# Side-chain substitutions in a minibinder against a chagasin domain protein

The target is the proteinase inhibitor I42 chagasin domain-containing protein from Acetobacteraceae.

Target sequence: MKKLIVFLAIMIPNIAFADDGAITSKVNDTFNFELKSNPSTGYGWMIKKIPDNVVLFSMSYIPSKDCENGMAGCGGVERFYFKSIKAGSGKIELKYGRAFESLPKESTFKYVNVTK

Starting binder sequence: MLEELIKEFEALIKENNGNDKAYQFLASQFRKYARIAKIFEDDDEDYEELLDILKQTKDQFKALAKVKKSQ

Computed backbone of the complex, before any changes:
């Protein structure tokens, strides 16, 4: 009689240990990054957490080049500028969400290393 | 308390308002998520996280104010 040992084909998602796109900066320098955004959908980026070695310094929305002809529903990027204020490592946590909705469960992280 | 956080943050905005894009972004973020917190107060998991976000946004605003004043 057959006893199948069920091979649980463990497709554990690769837990990424890598700091994809880790940002390196020096104290007193600025850095920036962009995240895709389409504000015509009512969605936008929020910054949930900033480590104590950097400060949000400015931001802008840059429409896609395709928006120049007045296309409806066109998107772009939100660009965030940070100033590095002390040495250390940390991560910026962002969420892409919409007013009047529950807080999104997923987070985007930007890893930052600041050197003297 | 949510009401106290709102009062504290609105006072900070009055002291540090202007055309600055980062101030405008943080003020908009705070007001957006304060409104959500008022709507969904009965969800304990989301409510506590929303309060933490509001406290973090206030701290981000304070940190920005320090940097802008030191320039």
């Amino acid at each position: 009689m057959k006893k199948l040992i069920v091979f649980l084909a463990i497709m554990i998602p690769n837990i990424a240990f890598a700091d994809d796109g880790a940002i390196t900066s020096k104290v007193n320098d600025t850095f920036n990054f962009e995240l895709k955004s389409n504000p015509s959908t009512g969605y936008g980026w929020m910054i949930k957490k900033i480590p104590d070695n950097v400060v949000l310094f400015s931001m802008s929305y840059i429409p896609s080049k395709d928006c120049e002809n007045g296309m409806a529903g066109c998107g772009g990027v939100e660009r965030f500028y940070f100033k590095s204020i002390k040495a250390g490592s940390g991560k910026i946590e962002l969420k892409y969400g919409r007013a009047f909705e529950s807080l999104p469960k997923e987070s985007t992280f930007k890893y930052v290393n600041v050197t003297k | 308390m949510l009401e106290e956080l709102i009062k504290e943050f609105e006072a900070l905005i009055k002291e540090n308002n202007g055309n600055d894009k980062a101030y405008q972004f943080l003020a908009s973020q705070f007001r957006k998520y304060a409104r959500i917190a008022k709507i969904f107060e009965d969800d304990d998991e989301d409510y506590e996280e929303l309060l933490d976000i509001l406290k973090q946004t206030k701290d981000q605003f304070k940190a920005l104010a320090k940097v802008k004043k030191s320039q």

All structures and outcomes here are computed predictions, and none has been tested experimentally.

## Helix 2, helix 3 and the target's strands

Under tyrosine in place of the binder's Asp20, glutamine in place of Lys21, glutamate in place of Gln29 and arginine in place of Lys68, predicted binding is far worse than for the starting design. Tyr20, in a loop, gains packing and a backbone hydrogen bond at target Phe57, which Arg68 on helix 3 no longer holds. Glu29 keeps the glutamine's contacts, but Ala22 and Ile53 lose some packing, which may contribute.

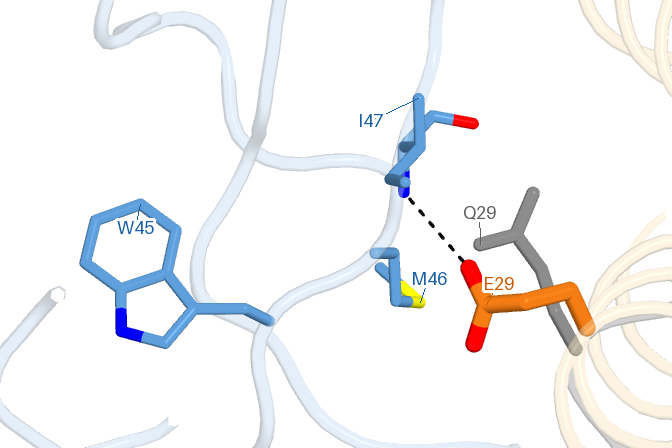
Glutamate in place of Gln29 beside target Trp45, Met46 and Ile47, with the old side chain gray, the new one orange and target residues blue. Only one of the repeated predictions is pictured each time, with dashes for its possible hydrogen bonds; the text follows the consensus of the predictions, so the two can differ.

The next candidate has leucine in place of both Ala22 and Tyr33, phenylalanine in place of Leu50 and arginine in place of Leu64, and the predicted outcome is a large loss of affinity. On helix 2, Leu33 keeps target Met46 but loses Leu103. On helix 3, Arg64 gives up target Val55, a nonpolar side chain that probably suits leucine better.

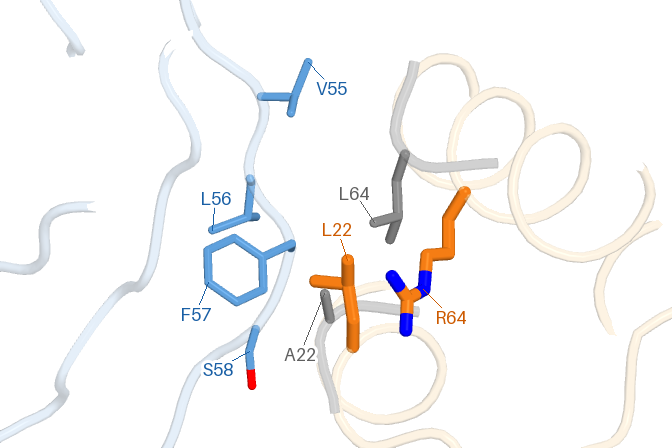
Leucine in place of Ala22 and arginine in place of Leu64, with target Val55 through Ser58.

With glutamine in place of both Leu26 and Glu49, lysine in place of Leu50 and valine in place of Leu64, modelled binding comes out far weaker than for the starting design. Positions 26 and 50 give up packing on target Leu56 and Leu103 and form backbone hydrogen bonds. Glu49's salt bridge to target Lys48 disappears, and the binder shifts. The new polar contacts apparently do not make up for these losses.

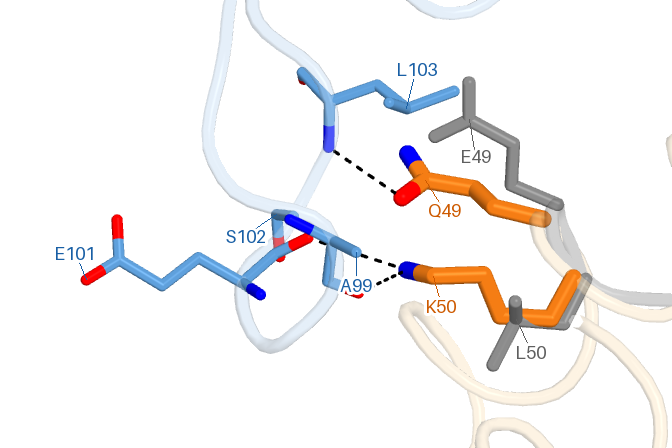
Glutamine in place of Glu49 and lysine in place of Leu50 near target Ala99, Glu101 and Leu103, with the old binder laid onto the new pose.

Binding under threonine in place of Phe25, tryptophan in place of Leu26, alanine in place of Ile53 and valine in place of Gln71 is predicted to be severely impaired. On helix 2, Phe25 lies against target Ile47, Leu56, Met59 and Phe80, whereas threonine reaches only Leu56 and Met59. Ala53 and the terminal Val71 make little or no contact. Trp26 adds target Ile50, but the lost packing seems to matter more.

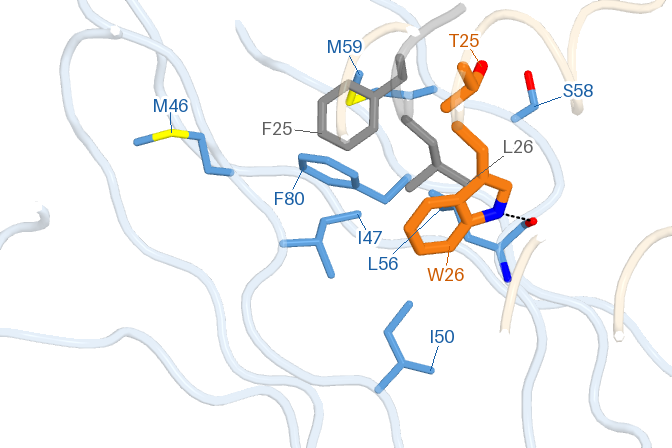
Threonine in place of Phe25 and tryptophan in place of Leu26, near target Ile47, Ile50, Leu56, Met59 and Phe80.

Under valine in place of Ala22, aspartate in place of Glu49, tyrosine in place of Leu50 and leucine in place of Gln60, computed binding is far worse. Val22 adds target Met59, but helix 3 loses polar anchors, a likely cost. The shorter Asp49 forms no salt bridge with target Lys48, and the Leu60 side chain cannot hydrogen-bond to the backbone of target Ile47.

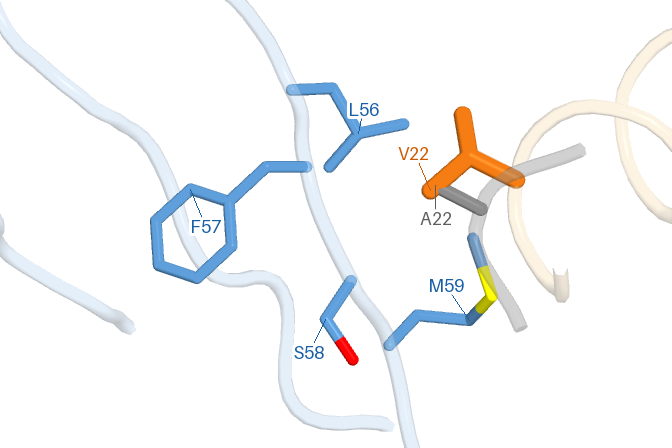
Valine in place of Ala22, with target Leu56 through Met59.

For tryptophan in place of Lys21, aspartate in place of Phe25, phenylalanine in place of Leu50 and alanine in place of Gln56, the prediction is a large loss of affinity. The binder cannot be placed reliably, so its new contacts are unknown. A plausible cause is Asp25, which offers a charge to the hydrophobic patch that held the ring.

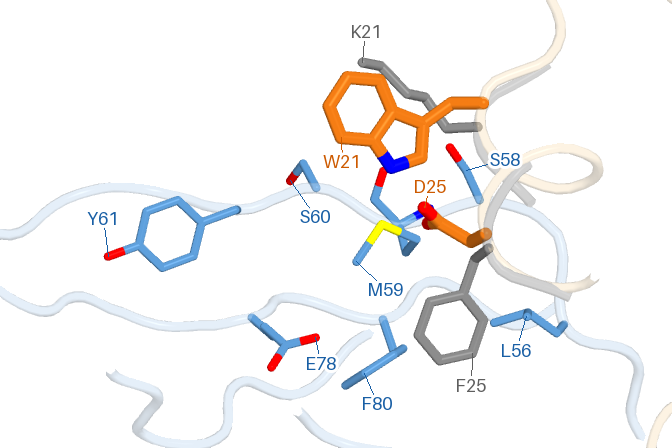
Aspartate in place of Phe25 and tryptophan in place of Lys21, laid onto the earlier pose near target Leu56, Met59 and Phe80.

## Around target Met46, Ile47 and Lys48

With valine in place of Arg35, tyrosine in place of Phe40, phenylalanine in place of Glu49 and proline in place of Ile53, predicted binding is far weaker than for the starting design, still the best design so far. Val35 on helix 2 gains target Phe100, but Phe49 and Pro53 only graze target Lys48, and the salt bridge is gone. Proline may also distort helix 3.

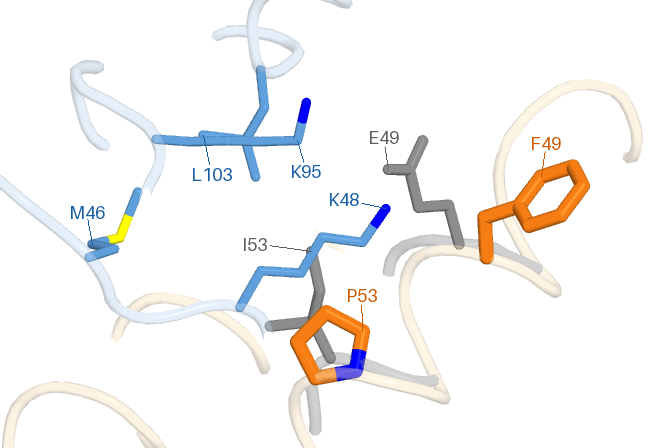
Phenylalanine in place of Glu49 and proline in place of Ile53, with target Met46, Lys48, Lys95 and Leu103.

Modelled binding under tryptophan in place of both Leu26 and Tyr33, isoleucine in place of Gln29 and tyrosine in place of Lys32 is greatly impaired. No dependable arrangement of the complex emerges. Isoleucine cannot reproduce Gln29's hydrogen bond to the backbone of target Ile47, and the bulky rings may crowd this face of helix 2.

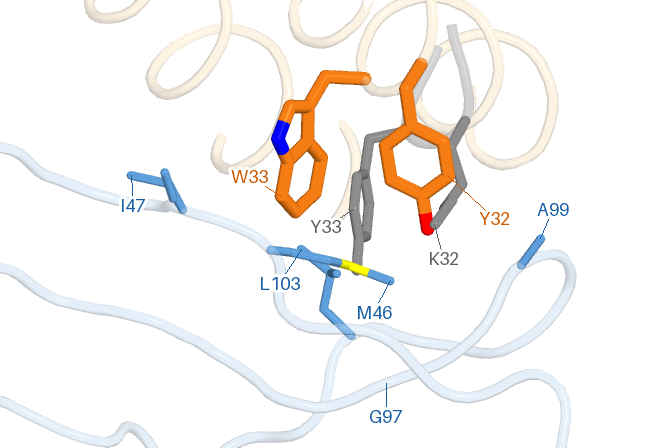
Tryptophan in place of Tyr33 and tyrosine in place of Lys32, near target Met46, Ala99 and Leu103.

Under tyrosine in place of Phe25, leucine in place of both Ile39 and Phe40 and arginine in place of Gln60, predicted binding is worse. Tyr25 keeps the ring's packing and adds a hydrogen bond to the backbone of target Trp45, while Arg60 bonds to the target backbone at Val54 instead of Ile47. Positions 39 and 40 remain without steady contact. Ala22, Ile53 and Ala63 lose some packing, but Tyr33 gains contacts, so the cause is unclear.

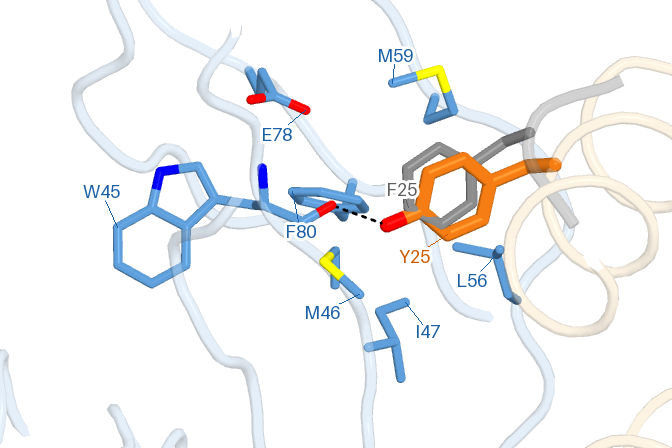
Tyrosine in place of Phe25, near target Trp45, Ile47, Leu56, Met59 and Phe80.

The candidate with glutamate in place of Arg35, threonine in place of Ile53, methionine in place of Leu64 and tyrosine in place of Lys68 shows a large computed loss of affinity. Glu35 gains target Phe100, Met64 keeps target Val55, and Tyr68 trades packing on target Phe57 for a backbone hydrogen bond. The smaller, more polar Thr53 loses target Met46 and Leu103, which may explain part of the decline.

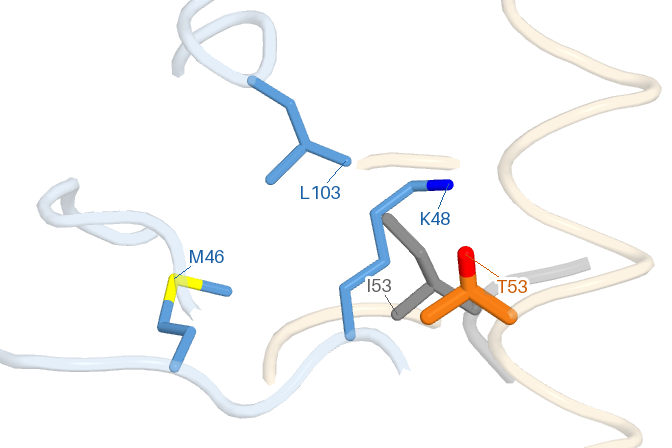
Threonine in place of Ile53, with target Met46, Lys48 and Leu103.

## The target's Ala99 loop and Val55 strand

With glutamate in place of Gln24, isoleucine in place of Gln29, alanine in place of Ile36 and glutamine in place of Val67, binding is expected to be far weaker than for the starting design. The binder's position is too uncertain to assign contacts. Ile29 again lacks a hydrogen-bonding side chain, Ala36 offers less surface to target Ala99, and Gln67 is polar where valine met target Val55 and Phe57. Any of these could contribute.

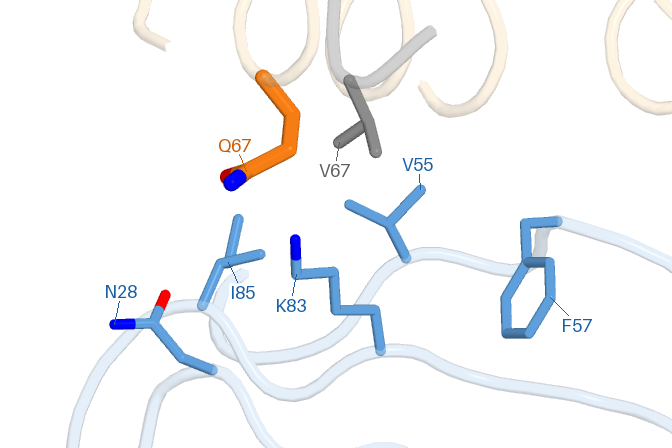
Glutamine in place of Val67, near target Val55, Phe57, Lys83 and Ile85.

Predicted binding under lysine in place of Ile36, methionine in place of Gln56, isoleucine in place of Val67 and arginine in place of Lys68 is improved. Lys36 on helix 2 keeps target Ala99 and adds hydrogen bonds to that loop's backbone at Arg98 and Glu101. On helix 3, where Gln56 hardly reached the target, the flexible, nonpolar Met56 lies along target Ile47 through Ile50. Ile67 meets target Val55 and Lys83, and Arg68 adds a hydrogen bond to the backbone of target Phe57.

No substitution can be credited alone, and Arg68 made no steady contact in the first candidate, so its role seems to depend on context. All four are carried forward in the best design so far.

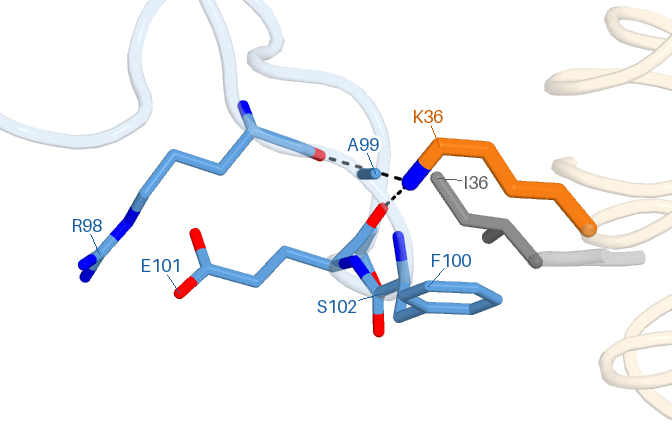
Lysine in place of Ile36, with target Arg98 through Ser102.

Under asparagine in place of both Gln29 and Phe40 and isoleucine in place of both Lys32 and Ala63, modelled binding is better than for the best design so far. The shorter Asn29 keeps the backbone hydrogen bond to target Ile47 and also packs against it. Lys32 has no steady contact in the parent design, whereas Ile32 covers target Met46 and Ala99. Ile63 extends from target Val55 to Ile85, and Asn40 gives up target Glu101. Wider hydrophobic contact, including Phe25 now reaching target Trp45 and Met46, plausibly explains the gain. These four substitutions are also carried forward.

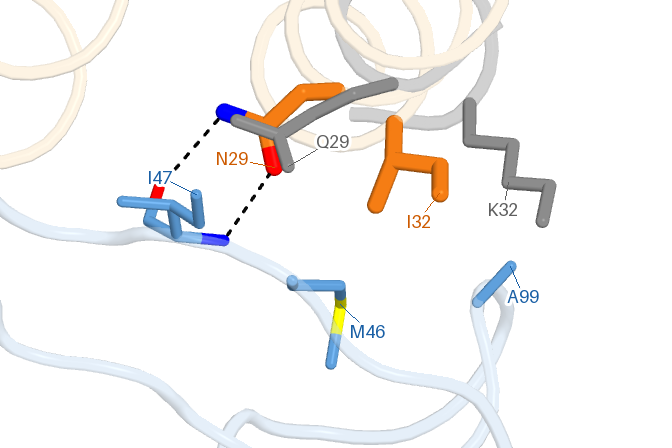
Asparagine in place of Gln29 and isoleucine in place of Lys32, with target Met46, Ile47 and Ala99.

## The target's Phe80 patch and Lys48 strand

For phenylalanine in place of both Ala22 and Arg68, isoleucine in place of Phe25 and glutamine in place of Ile67, the predicted outcome is a large loss of affinity against the updated design. Ile25 loses target Trp45, Met46, Ile47 and Phe80, suggesting that hydrophobicity without the ring's reach is insufficient. Phe22 loses target Leu56. Positions 67 and 68 both release target Phe57, although Gln67 hydrogen-bonds to target Lys83.

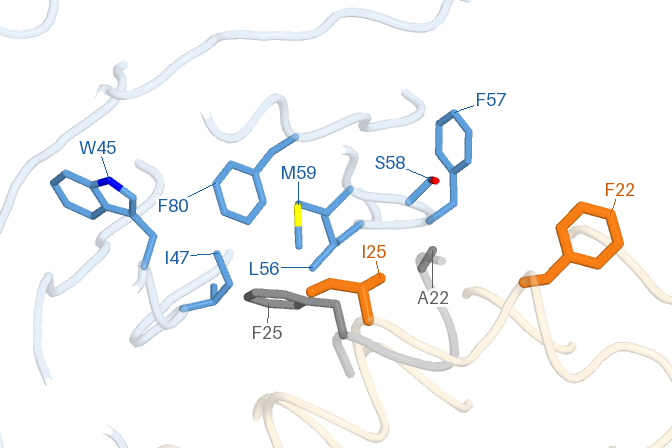
Isoleucine in place of Phe25 and phenylalanine in place of Ala22, near target Trp45, Ile47, Leu56, Phe57 and Phe80.

With aspartate in place of Phe25, glutamine in place of Ile32, arginine in place of Tyr33 and lysine in place of Glu49, computed binding comes out far weaker than for the best design so far. No trustworthy pose results. Polar or charged groups replace much of helix 2's hydrophobic face, and Lys49 would probably repel target Lys48, the glutamate's former partner.

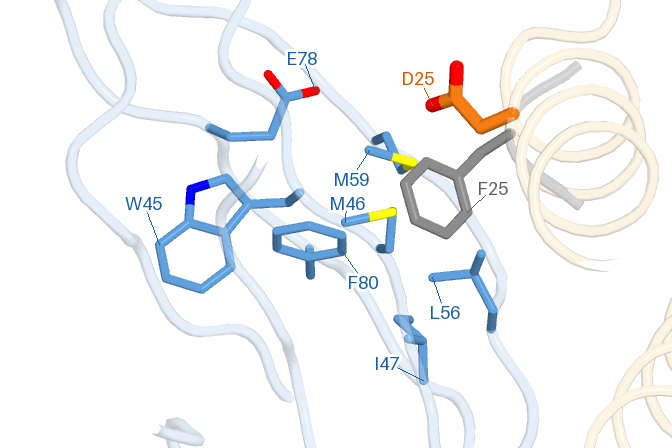
Aspartate in place of Phe25, laid onto the earlier pose near target Ile47, Leu56, Met59, Glu78 and Phe80.

Binding under glutamate in place of Asn29, aspartate in place of Tyr33, valine in place of Ile53 and glutamine in place of Met56 is predicted to be severely impaired. Asp33 gains a salt bridge with target Lys48 but loses the tyrosine's packing on target Met46, Ile47 and Leu103. Gln56 gains backbone hydrogen bonds but loses target Ile47, Val53 only brushes target Lys48, and Glu29 keeps its backbone bond. Polar contacts again seem a poor exchange for packing.

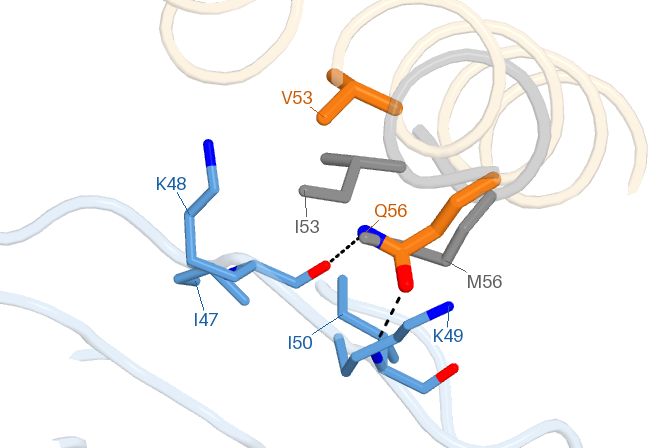
Glutamine in place of Met56 and valine in place of Ile53, with target Ile47 through Ile50.

## The whole interface

The best design overall carries Asn29, Ile32, Lys36, Asn40, Met56, Ile63, Ile67 and Arg68, and is predicted to bind far better than the starting design, with a confidently modelled interface.

Final binder sequence: MLEELIKEFEALIKENNGNDKAYQFLASNFRIYARKAKINEDDDEDYEELLDILKMTKDQFKILAKIRKSQ

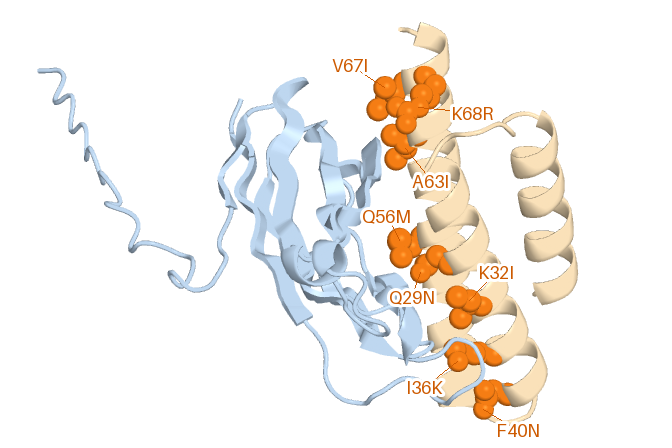
The final complex, with the target pale blue, the binder pale orange and the side chains that differ from the start as orange spheres.

The predictions favor a hydrophobic face supported by hydrogen bonds to the target's backbone, though each position's role is inferred from grouped substitutions. On helix 2, they favor Phe25 against target Ile47, Leu56, Met59 and Phe80, flanked by a small Ala22 and a nonpolar Leu26. An amide at position 29 bonds to target Ile47, Ile32 and Tyr33 cover target Met46, and Lys36 reaches the backbone of the target's Ala99 loop.

On helix 3, they favor Glu49 and Ile53 against target Lys48, Met56 beside target Ile47 and Ile50, and aliphatic side chains at 63, 64 and 67 over target Val55, Phe57 and Ile85. Gln60 and Arg68 supply hydrogen bonds to the target's backbone.

The predictions disfavor candidates that remove the ring at binder position 25 or 33, lose the hydrogen bond at 29, break the salt bridge at 49, shrink Ile53, or trade broad nonpolar packing for polar contacts.